Researcher: The target is a DUF4145 domain-containing protein from Bacteria candidate phyla.

Target sequence: MSFLTKLLGLDRVFSRSTVSSQTEDKIKVEWKNINILLAGKAPSQLRQALISADKCLDNALGDIVDGKTLGERLKKSQNKFDRNVYNNIWEAHKIRNSLIHESGYEPPHFMLTKGIDDLKRGLEALGVFVER

Starting minibinder sequence: MTAKEEAARLYIAMFRYYARQGDREGAQRVYQEFFRFWVRANDDDDPDDELFPYMKEMHRLYYEYFGQ

Folding the sequences together gives this model.
């Protein structure tokens, strides 16, 4: 691995393409709060949990990929995820943007919980593993 | 009206049809298919989502039928 990486000049890319331990620790702390909100199961708590989960993925990708928004970073990150994981992240992110743009907008509860799990899968694909 | 808007109106009509028939599984499937269509139809960074009013209407119908 290291010989091919250095030969092709990819070692700089791989060195800079990992989530920092500082960001990982911050995400792990925030995910404990997300789990508290999930256990609450109230609509407002599920909405907040989804928004916080989206921000966690944004923070993780922010260490790896340039962009002004998570949407911009996601467009540049297709090769970092399996196709299904990538598509599911986009679906979860669309829900989050809709929550921000429209007060009183209430997606079905199953879409909120699925979105949070899909964003967790995205973090795992980047090497960030959070507790239940 | 665009082809995307015509498709969105069809999804809404299909949802109404299944709901009137009491076909909960059909209504649920149509909702999920429309949601996936909506996600893929627009650039997520574009604030001018021409399909958002249709998605908002579909969520209103979903809530009326399923209760959440």
């Amino acid at each position: 691995m290291s010989f091919l990486t250095k030969l092709l000049g990819l070692d700089r890319v791989f060195s800079r393409s990992t989530v920092s331990s500082q960001t990982e620790d911050k995400i792990k702390v925030e995910w404990k709060n997300i789990n508290i909100l999930l256990a609450g199961k109230a609509p407002s708590q599920l909405r907040q949990a989804l928004i916080s989960a989206d921000k966690c993925l944004d923070n993780a990708l922010g260490d790896i990929v340039d962009g002004k928004t998570l949407g911009e970073r996601l467009k540049k990150s297709q090769n970092k995820f399996d196709r299904n994981v990538y598509n599911n992240i986009w679906e979860a992110h669309k829900i989050r943007n809709s929550l921000i743009h429209e007060s009183g907008y209430e997606p079905p509860h199953f879409m909120l919980t699925k979105g949070i799990d899909d964003l967790k899968r995205g973090l795992e694909a980047l090497g960030v593993f959070v507790e239940r | 009206m665009t082809a995307k808007e015509e498709a969105a109106r069809l999804y809404i009509a299909m949802f109404r049809y299944y709901a009137r028939q009491g076909d909960r599984e059909g209504a649920q499937r149509v909702y999920q298919e429309f949601f996936r269509f909506w996600v893929r139809a627009n650039d997520d960074d574009d604030p001018d989502d021409e399909l958002f009013p249709y998605m908002k209407e579909m969520h209103r119908l979903y809530y009326e039928y399923f209760g959440q």

Modeller: Every structure and outcome here is computed, and none is measured.

Researcher: Does F35K+Q68M give the target a stronger partner than the starting binder?

Modeller: No, a weaker one is predicted. Lysine replaces an aromatic ring in the binder's second helix, and methionine replaces its last residue. Neither design has a reliable placement on the target, so contacts offer no explanation. The starting binder remains the parent sequence, the best so far, from which each mutant is made.

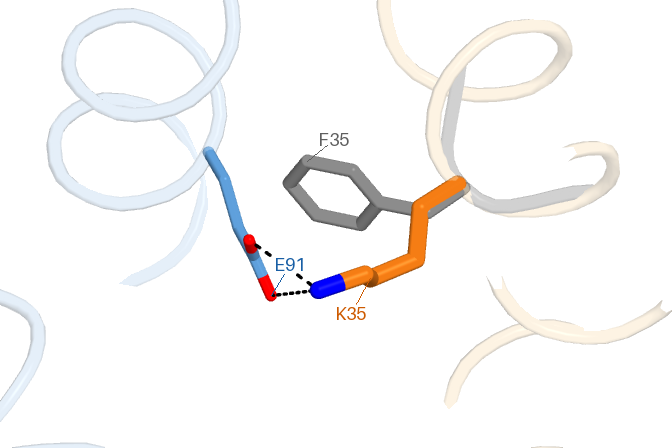
F35K near target E91, with the old binder laid onto the new pose, the old side chain gray, the new one orange and target residues blue. In every panel, a dashed line is a polar contact in that particular model; the discussion ignores those that don't recur across predictions.

Researcher: Is binding better after R40D, or not?

Modeller: It's predicted to be worse. This replacement turns a positive charge in helix 2 negative, but where the binder sits is too uncertain to say why that hurts.

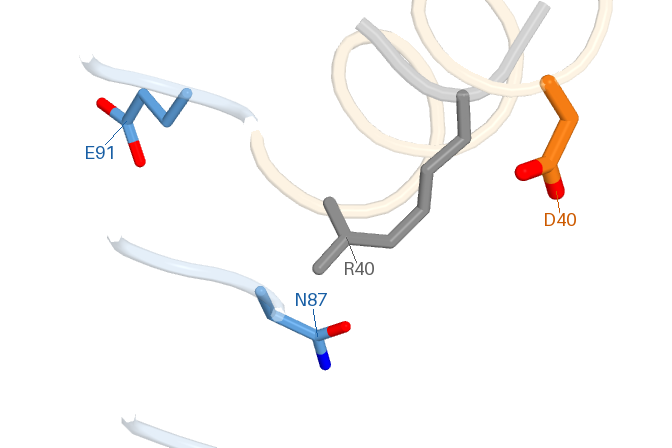
R40D with target residues N87 and E91.

Researcher: Tell me whether the F35M+F52L mutant gains or loses affinity.

Modeller: It loses predicted affinity. Rings in helices 2 and 3 become nonaromatic hydrophobic side chains. There is no dependable complex, and the two effects can't be separated.

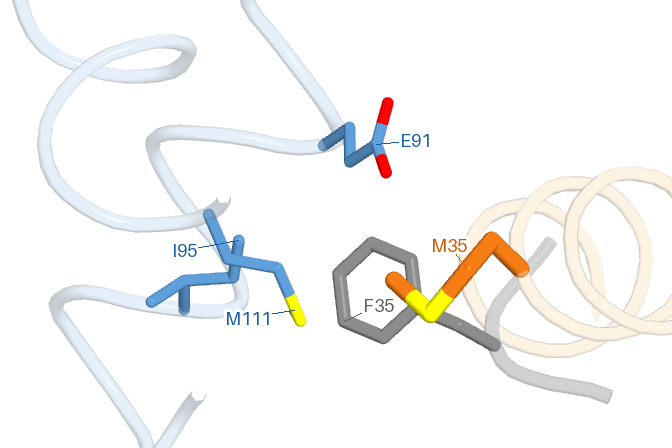
F35M with target residues E91, I95 and M111.

Researcher: Is W38D+Y62I an improvement over the parent sequence?

Modeller: No, it's a predicted step backward. Helix 2 trades tryptophan for a small acid, and helix 3 trades tyrosine for a branched hydrocarbon. The binding geometry stays unresolved.

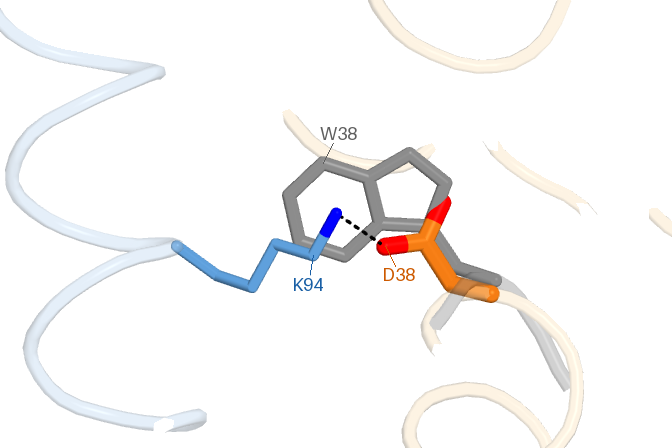
W38D near target K94, with the old binder laid onto the new pose.

Researcher: Could you check whether F52Y makes a stronger partner?

Modeller: It makes a weaker one, as modelled. The replacement only adds a hydroxyl to a ring in helix 3, and no trustworthy contacts account for the loss.

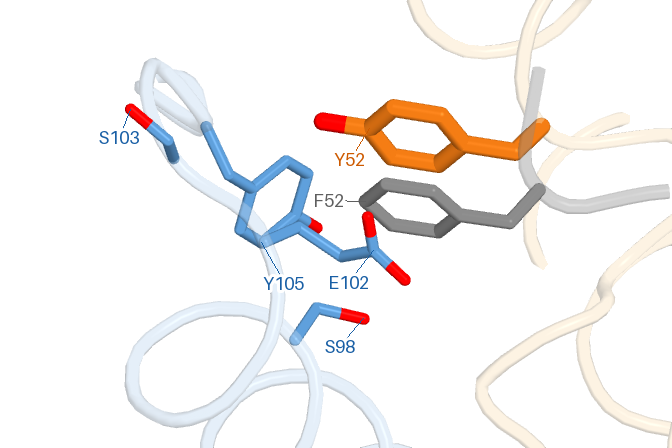
F52Y with target residues S98, E102, S103 and Y105.

Researcher: Does binding get better with V39G?

Modeller: No, computed binding is worse. Glycine removes a side chain from helix 2 and tends to loosen helices, a possible cause, though the interface remains undefined.

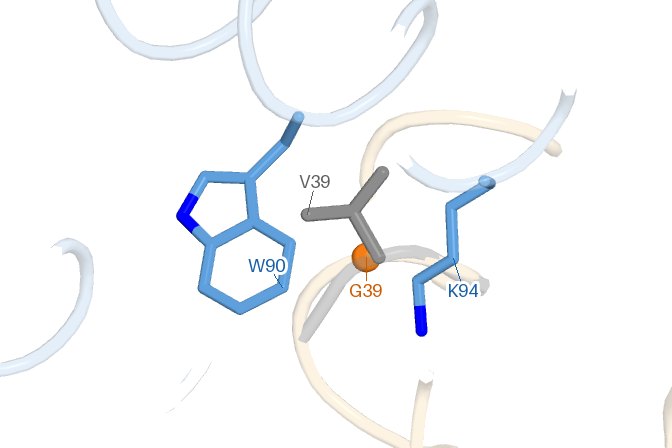
V39G near target W90 and K94, with the old binder laid onto the new pose.

Researcher: Does the F35Q mutant gain or lose affinity?

Modeller: It's expected to lose affinity. A polar amide replaces the hydrophobic ring in helix 2, with no reliable complex to interpret. The parent sequence is still the starting one.

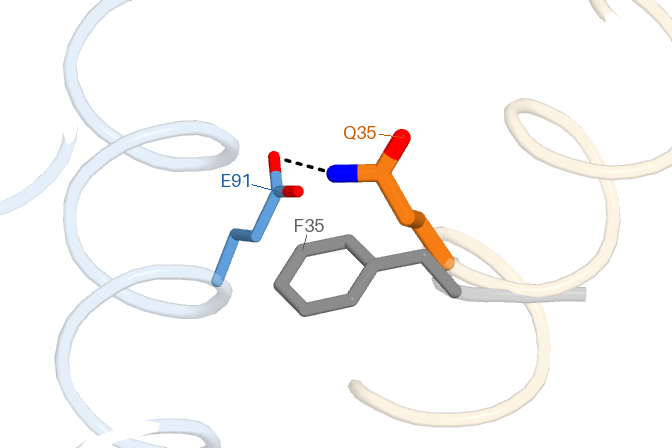
F35Q near target E91, with the old binder laid onto the new pose.

Researcher: Is Q68D an improvement for binding the target?

Modeller: Yes, a predicted improvement, and it is carried forward. The binder now has a well-defined placement, with its terminal D68 hydrogen bonded to target H109, backbone to backbone. That bond doesn't use the side chain, so it leaves the preference for aspartate unexplained.

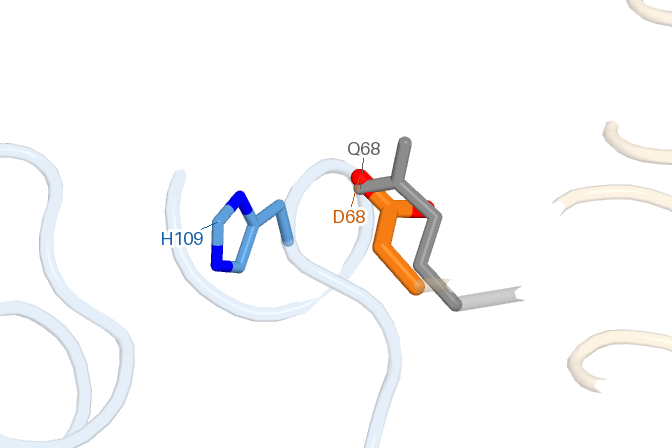
Q68D with target residue H109.

Researcher: Does R36V give the target a stronger partner than this new parent sequence?

Modeller: No, a weaker one in the prediction. Binder R36, on helix 2, lies against target E91 and forms a salt bridge with it, despite the like charge of target K114 nearby. With valine the placement becomes uncertain, suggesting that the salt bridge outweighs any repulsion.

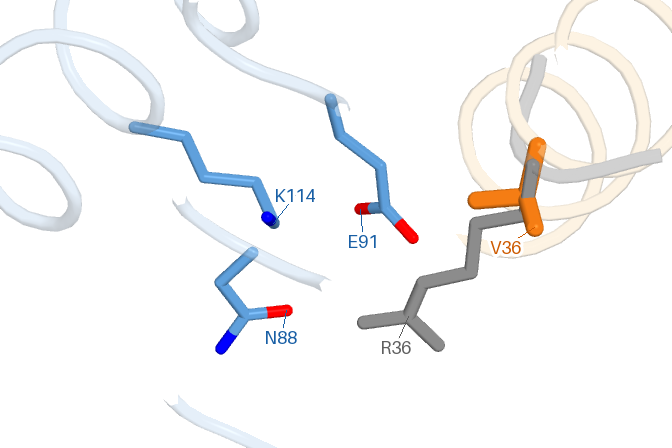
R36V with target residues N88, E91 and K114.

Researcher: Is binding better after M55L+Y62M, or not?

Modeller: It's worse, as modelled. In the parent sequence's helix 3, M55 only grazes target Y105, while Y62 rests on target P108 and F110. The mutant has no clear placement. Losing the ring may be the cause, but neither replacement is tested alone.

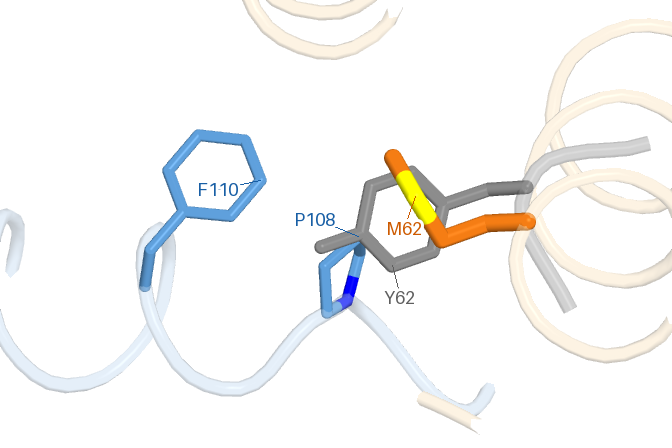
Y62M with target residues P108 and F110.

Researcher: Tell me whether F35K+R36Y gains or loses affinity.

Modeller: It loses a great deal of predicted affinity. Binder F35 lies against target E91, K94, I95 and M111. The mutant brings a charge to that partly hydrophobic patch and also removes the arginine that pairs with E91. Either could explain why it no longer docks convincingly.

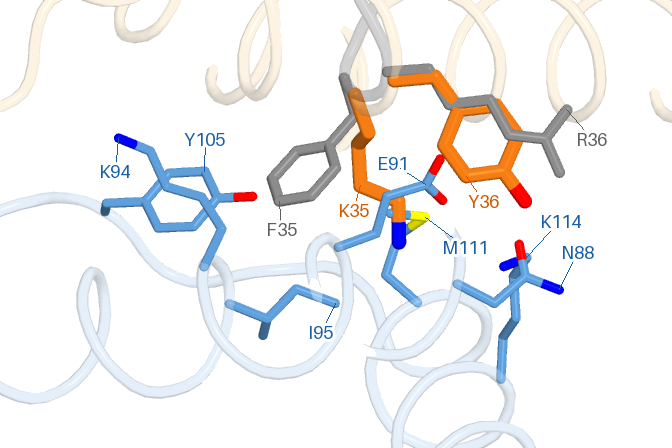
F35K+R36Y near target E91, K94, I95 and M111, with the mutant laid onto the earlier design's pose.

Researcher: Is F52E an improvement over the parent sequence?

Modeller: No, it's predicted to be on par, and it isn't kept. Binder F52 touches target E102 and Y105, whereas glutamate makes no lasting contact. The ring apparently adds little net benefit here.

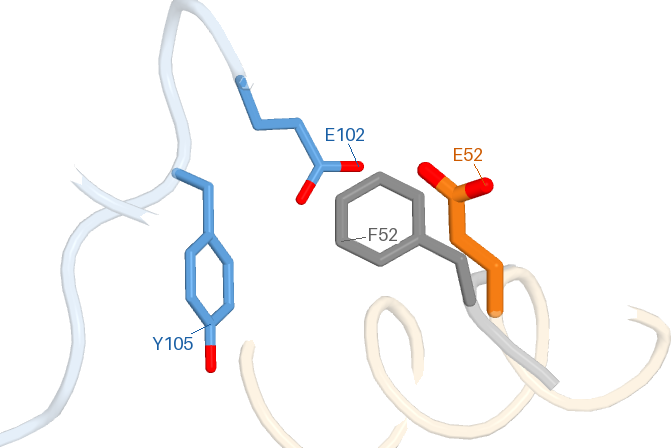
F52E with target residues E102 and Y105.

Researcher: Could you check whether F35V+F52M makes a stronger partner?

Modeller: Yes, a stronger one is predicted, and both replacements join Q68D in the parent sequence. Binder V35 keeps target E91 and M111 but gives up K94 and I95, while M52 still meets target E102 and Y105. Binder W38 now reaches target I95 and S98, and the backbone of binder N42 hydrogen bonds to target K94. The smaller valine may let helix 2 settle better, though this pair alone can't assign the credit.

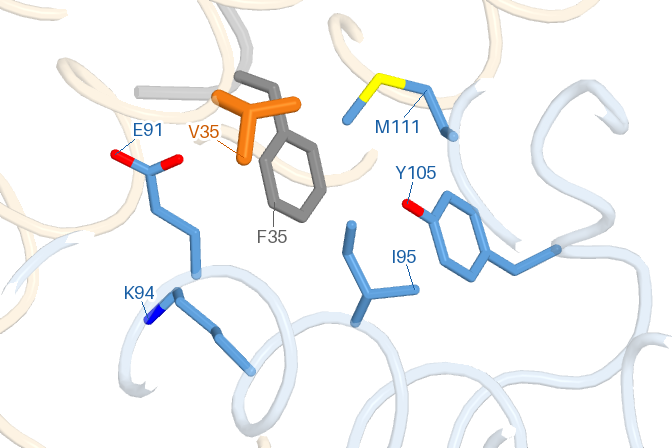
F35V with target residues E91, K94, I95, Y105 and M111.

Researcher: Is binding better after Q28Y+Y62F?

Modeller: No, it's predicted to be far worse. Binder Q28, in helix 2, sits against target F110, which the bulkier tyrosine hardly brushes. Binder F62 keeps target P108 and F110 despite lacking the hydroxyl. Elsewhere, binder Q32 loses target K114, and binder H59 loses its hydrogen bond to the target's E106 backbone while gaining contact with Y105 and P108. The interface seems to shift, and either replacement could be responsible.

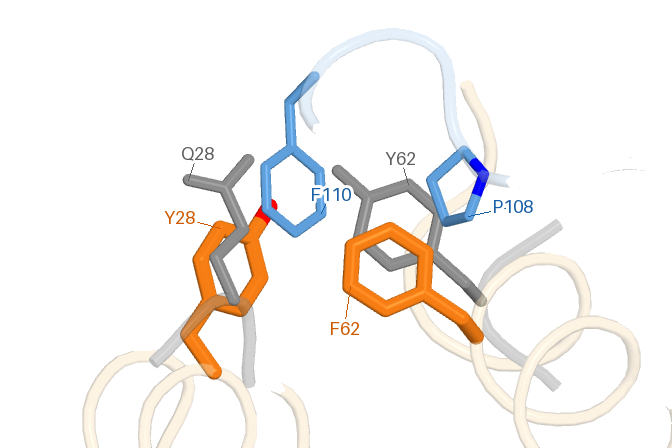
Q28Y+Y62F with target residues P108 and F110.

Researcher: Does V35Y gain or lose affinity?

Modeller: Its computed affinity falls sharply. Tyrosine touches target I95 as well as E91 and M111, and hydrogen bonds to the E91 and I95 backbones. Binder H59 and Y63 gain contacts too. However, binder W38 leaves target I95 and S98, and binder N42 loses its bond to target K94. The large ring plausibly makes its own contacts at the expense of the rest of helix 2.

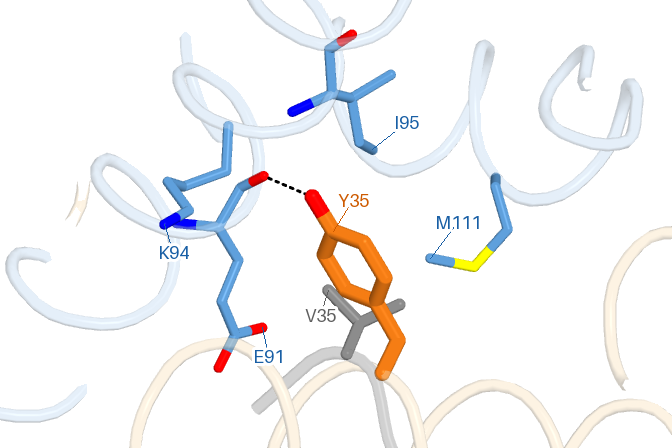
V35Y with target residues E91, K94, I95 and M111.

Researcher: Is V35I an improvement over the parent sequence?

Modeller: No, a step backward in predicted binding. Isoleucine is one carbon larger and adds target I95 to valine's contacts, but the bond from binder N42 to target K94 disappears. Space here seems limited, and V35 stays.

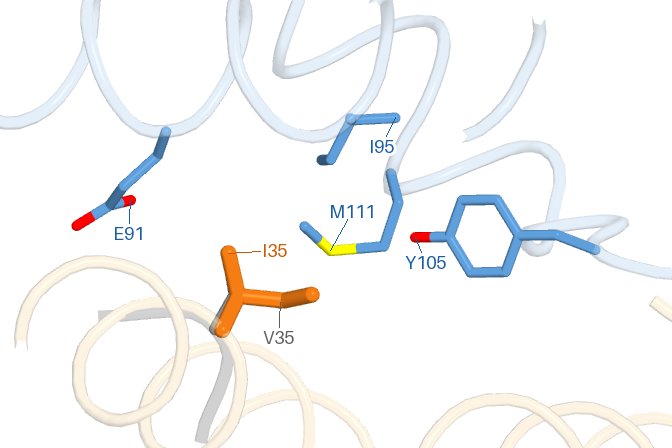
V35I with target residues E91, I95, Y105 and M111.

Researcher: Does M52F give the target a stronger partner?

Modeller: No, a weaker one is expected. The restored ring touches target S98 in addition to E102 and Y105, and gains elsewhere include a salt bridge between binder D49 and target K94. But binder K56 loses its bond to the target's S103 backbone, and binder W38 and N42 lose target I95 and K94, respectively. Methionine therefore has a benefit of its own alongside V35, perhaps because its flexibility accommodates neighbouring contacts.

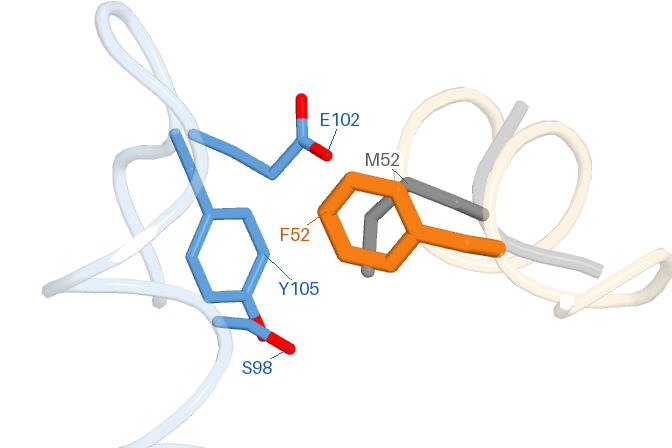
M52F with target residues S98, E102 and Y105.

Researcher: Is binding better after H59N, or not?

Modeller: Far better in the prediction, and the replacement is kept. In helix 3, asparagine retains histidine's contact with target E106 and its hydrogen bond to that residue's backbone, but no longer touches P107. Binder Y63 gains both kinds of contact with E106, and binder W38 reaches target Y105. The smaller amide may let helix 3 fit this target loop more snugly. Binder W38 also loses target I95, and binder N42 its bond to target K94, so neither contact appears essential.

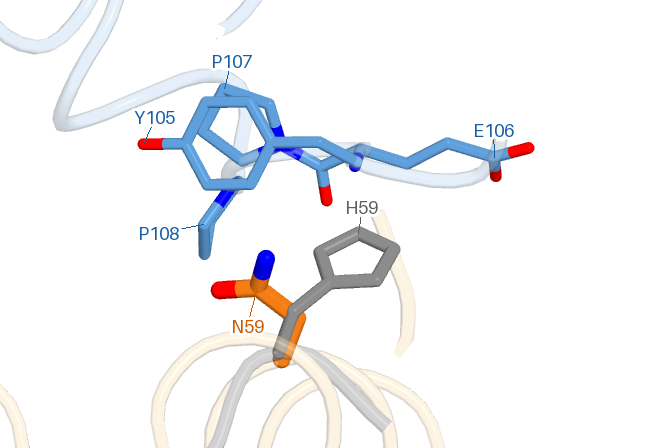
H59N with target residues Y105, E106, P107 and P108.

Researcher: Which design is best overall?

Modeller: The one carrying F35V+F52M+H59N+Q68D, which has a confidently modelled interface and is predicted to bind far better than the start.

Final sequence: MTAKEEAARLYIAMFRYYARQGDREGAQRVYQEFVRFWVRANDDDDPDDELMPYMKEMNRLYYEYFGD

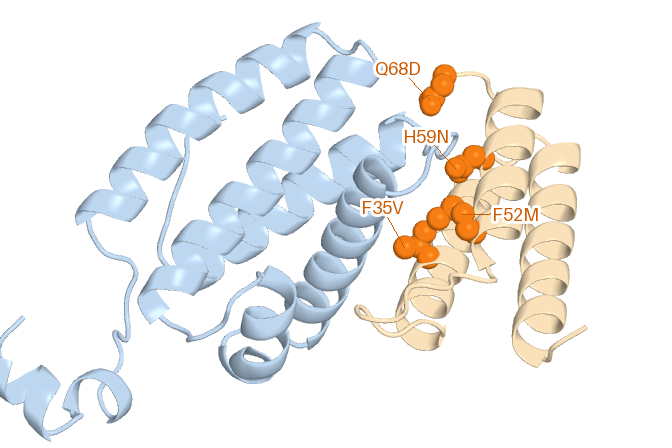
The whole final complex, with the target pale blue, the binder pale orange and the side chains that differ from the start as orange spheres.

Researcher: What does this target want from a binder?

Modeller: Along binder helix 2, the predictions favor a small hydrophobic valine at 35 against target E91 and M111, and arginine at 36 to pair with E91. Binder W38 and V39 supply packing around target K94, while binder Q28, Y31 and Q32 gather around target F110. In the following binder loop, D44 hydrogen bonds to target N97 and D45 pairs with target K75, though neither is tested by replacement.

Helix 3 follows the target loop from E102 to P108. There the predictions favor flexible methionine at 52, compact asparagine at 59 and retaining tyrosine at 62, with binder K56, N59 and Y63 all hydrogen bonding to the target's backbone. Aspartate is favored at 68, beside target H109.

They disfavor larger or polar side chains at 35, valine at 36, glycine at 39, aspartate at 40 and aromatic rings at 52. Extra contacts are a poor reason to add bulk, since a larger side chain can touch more of this target while its neighbours lose their hold and predicted binding falls.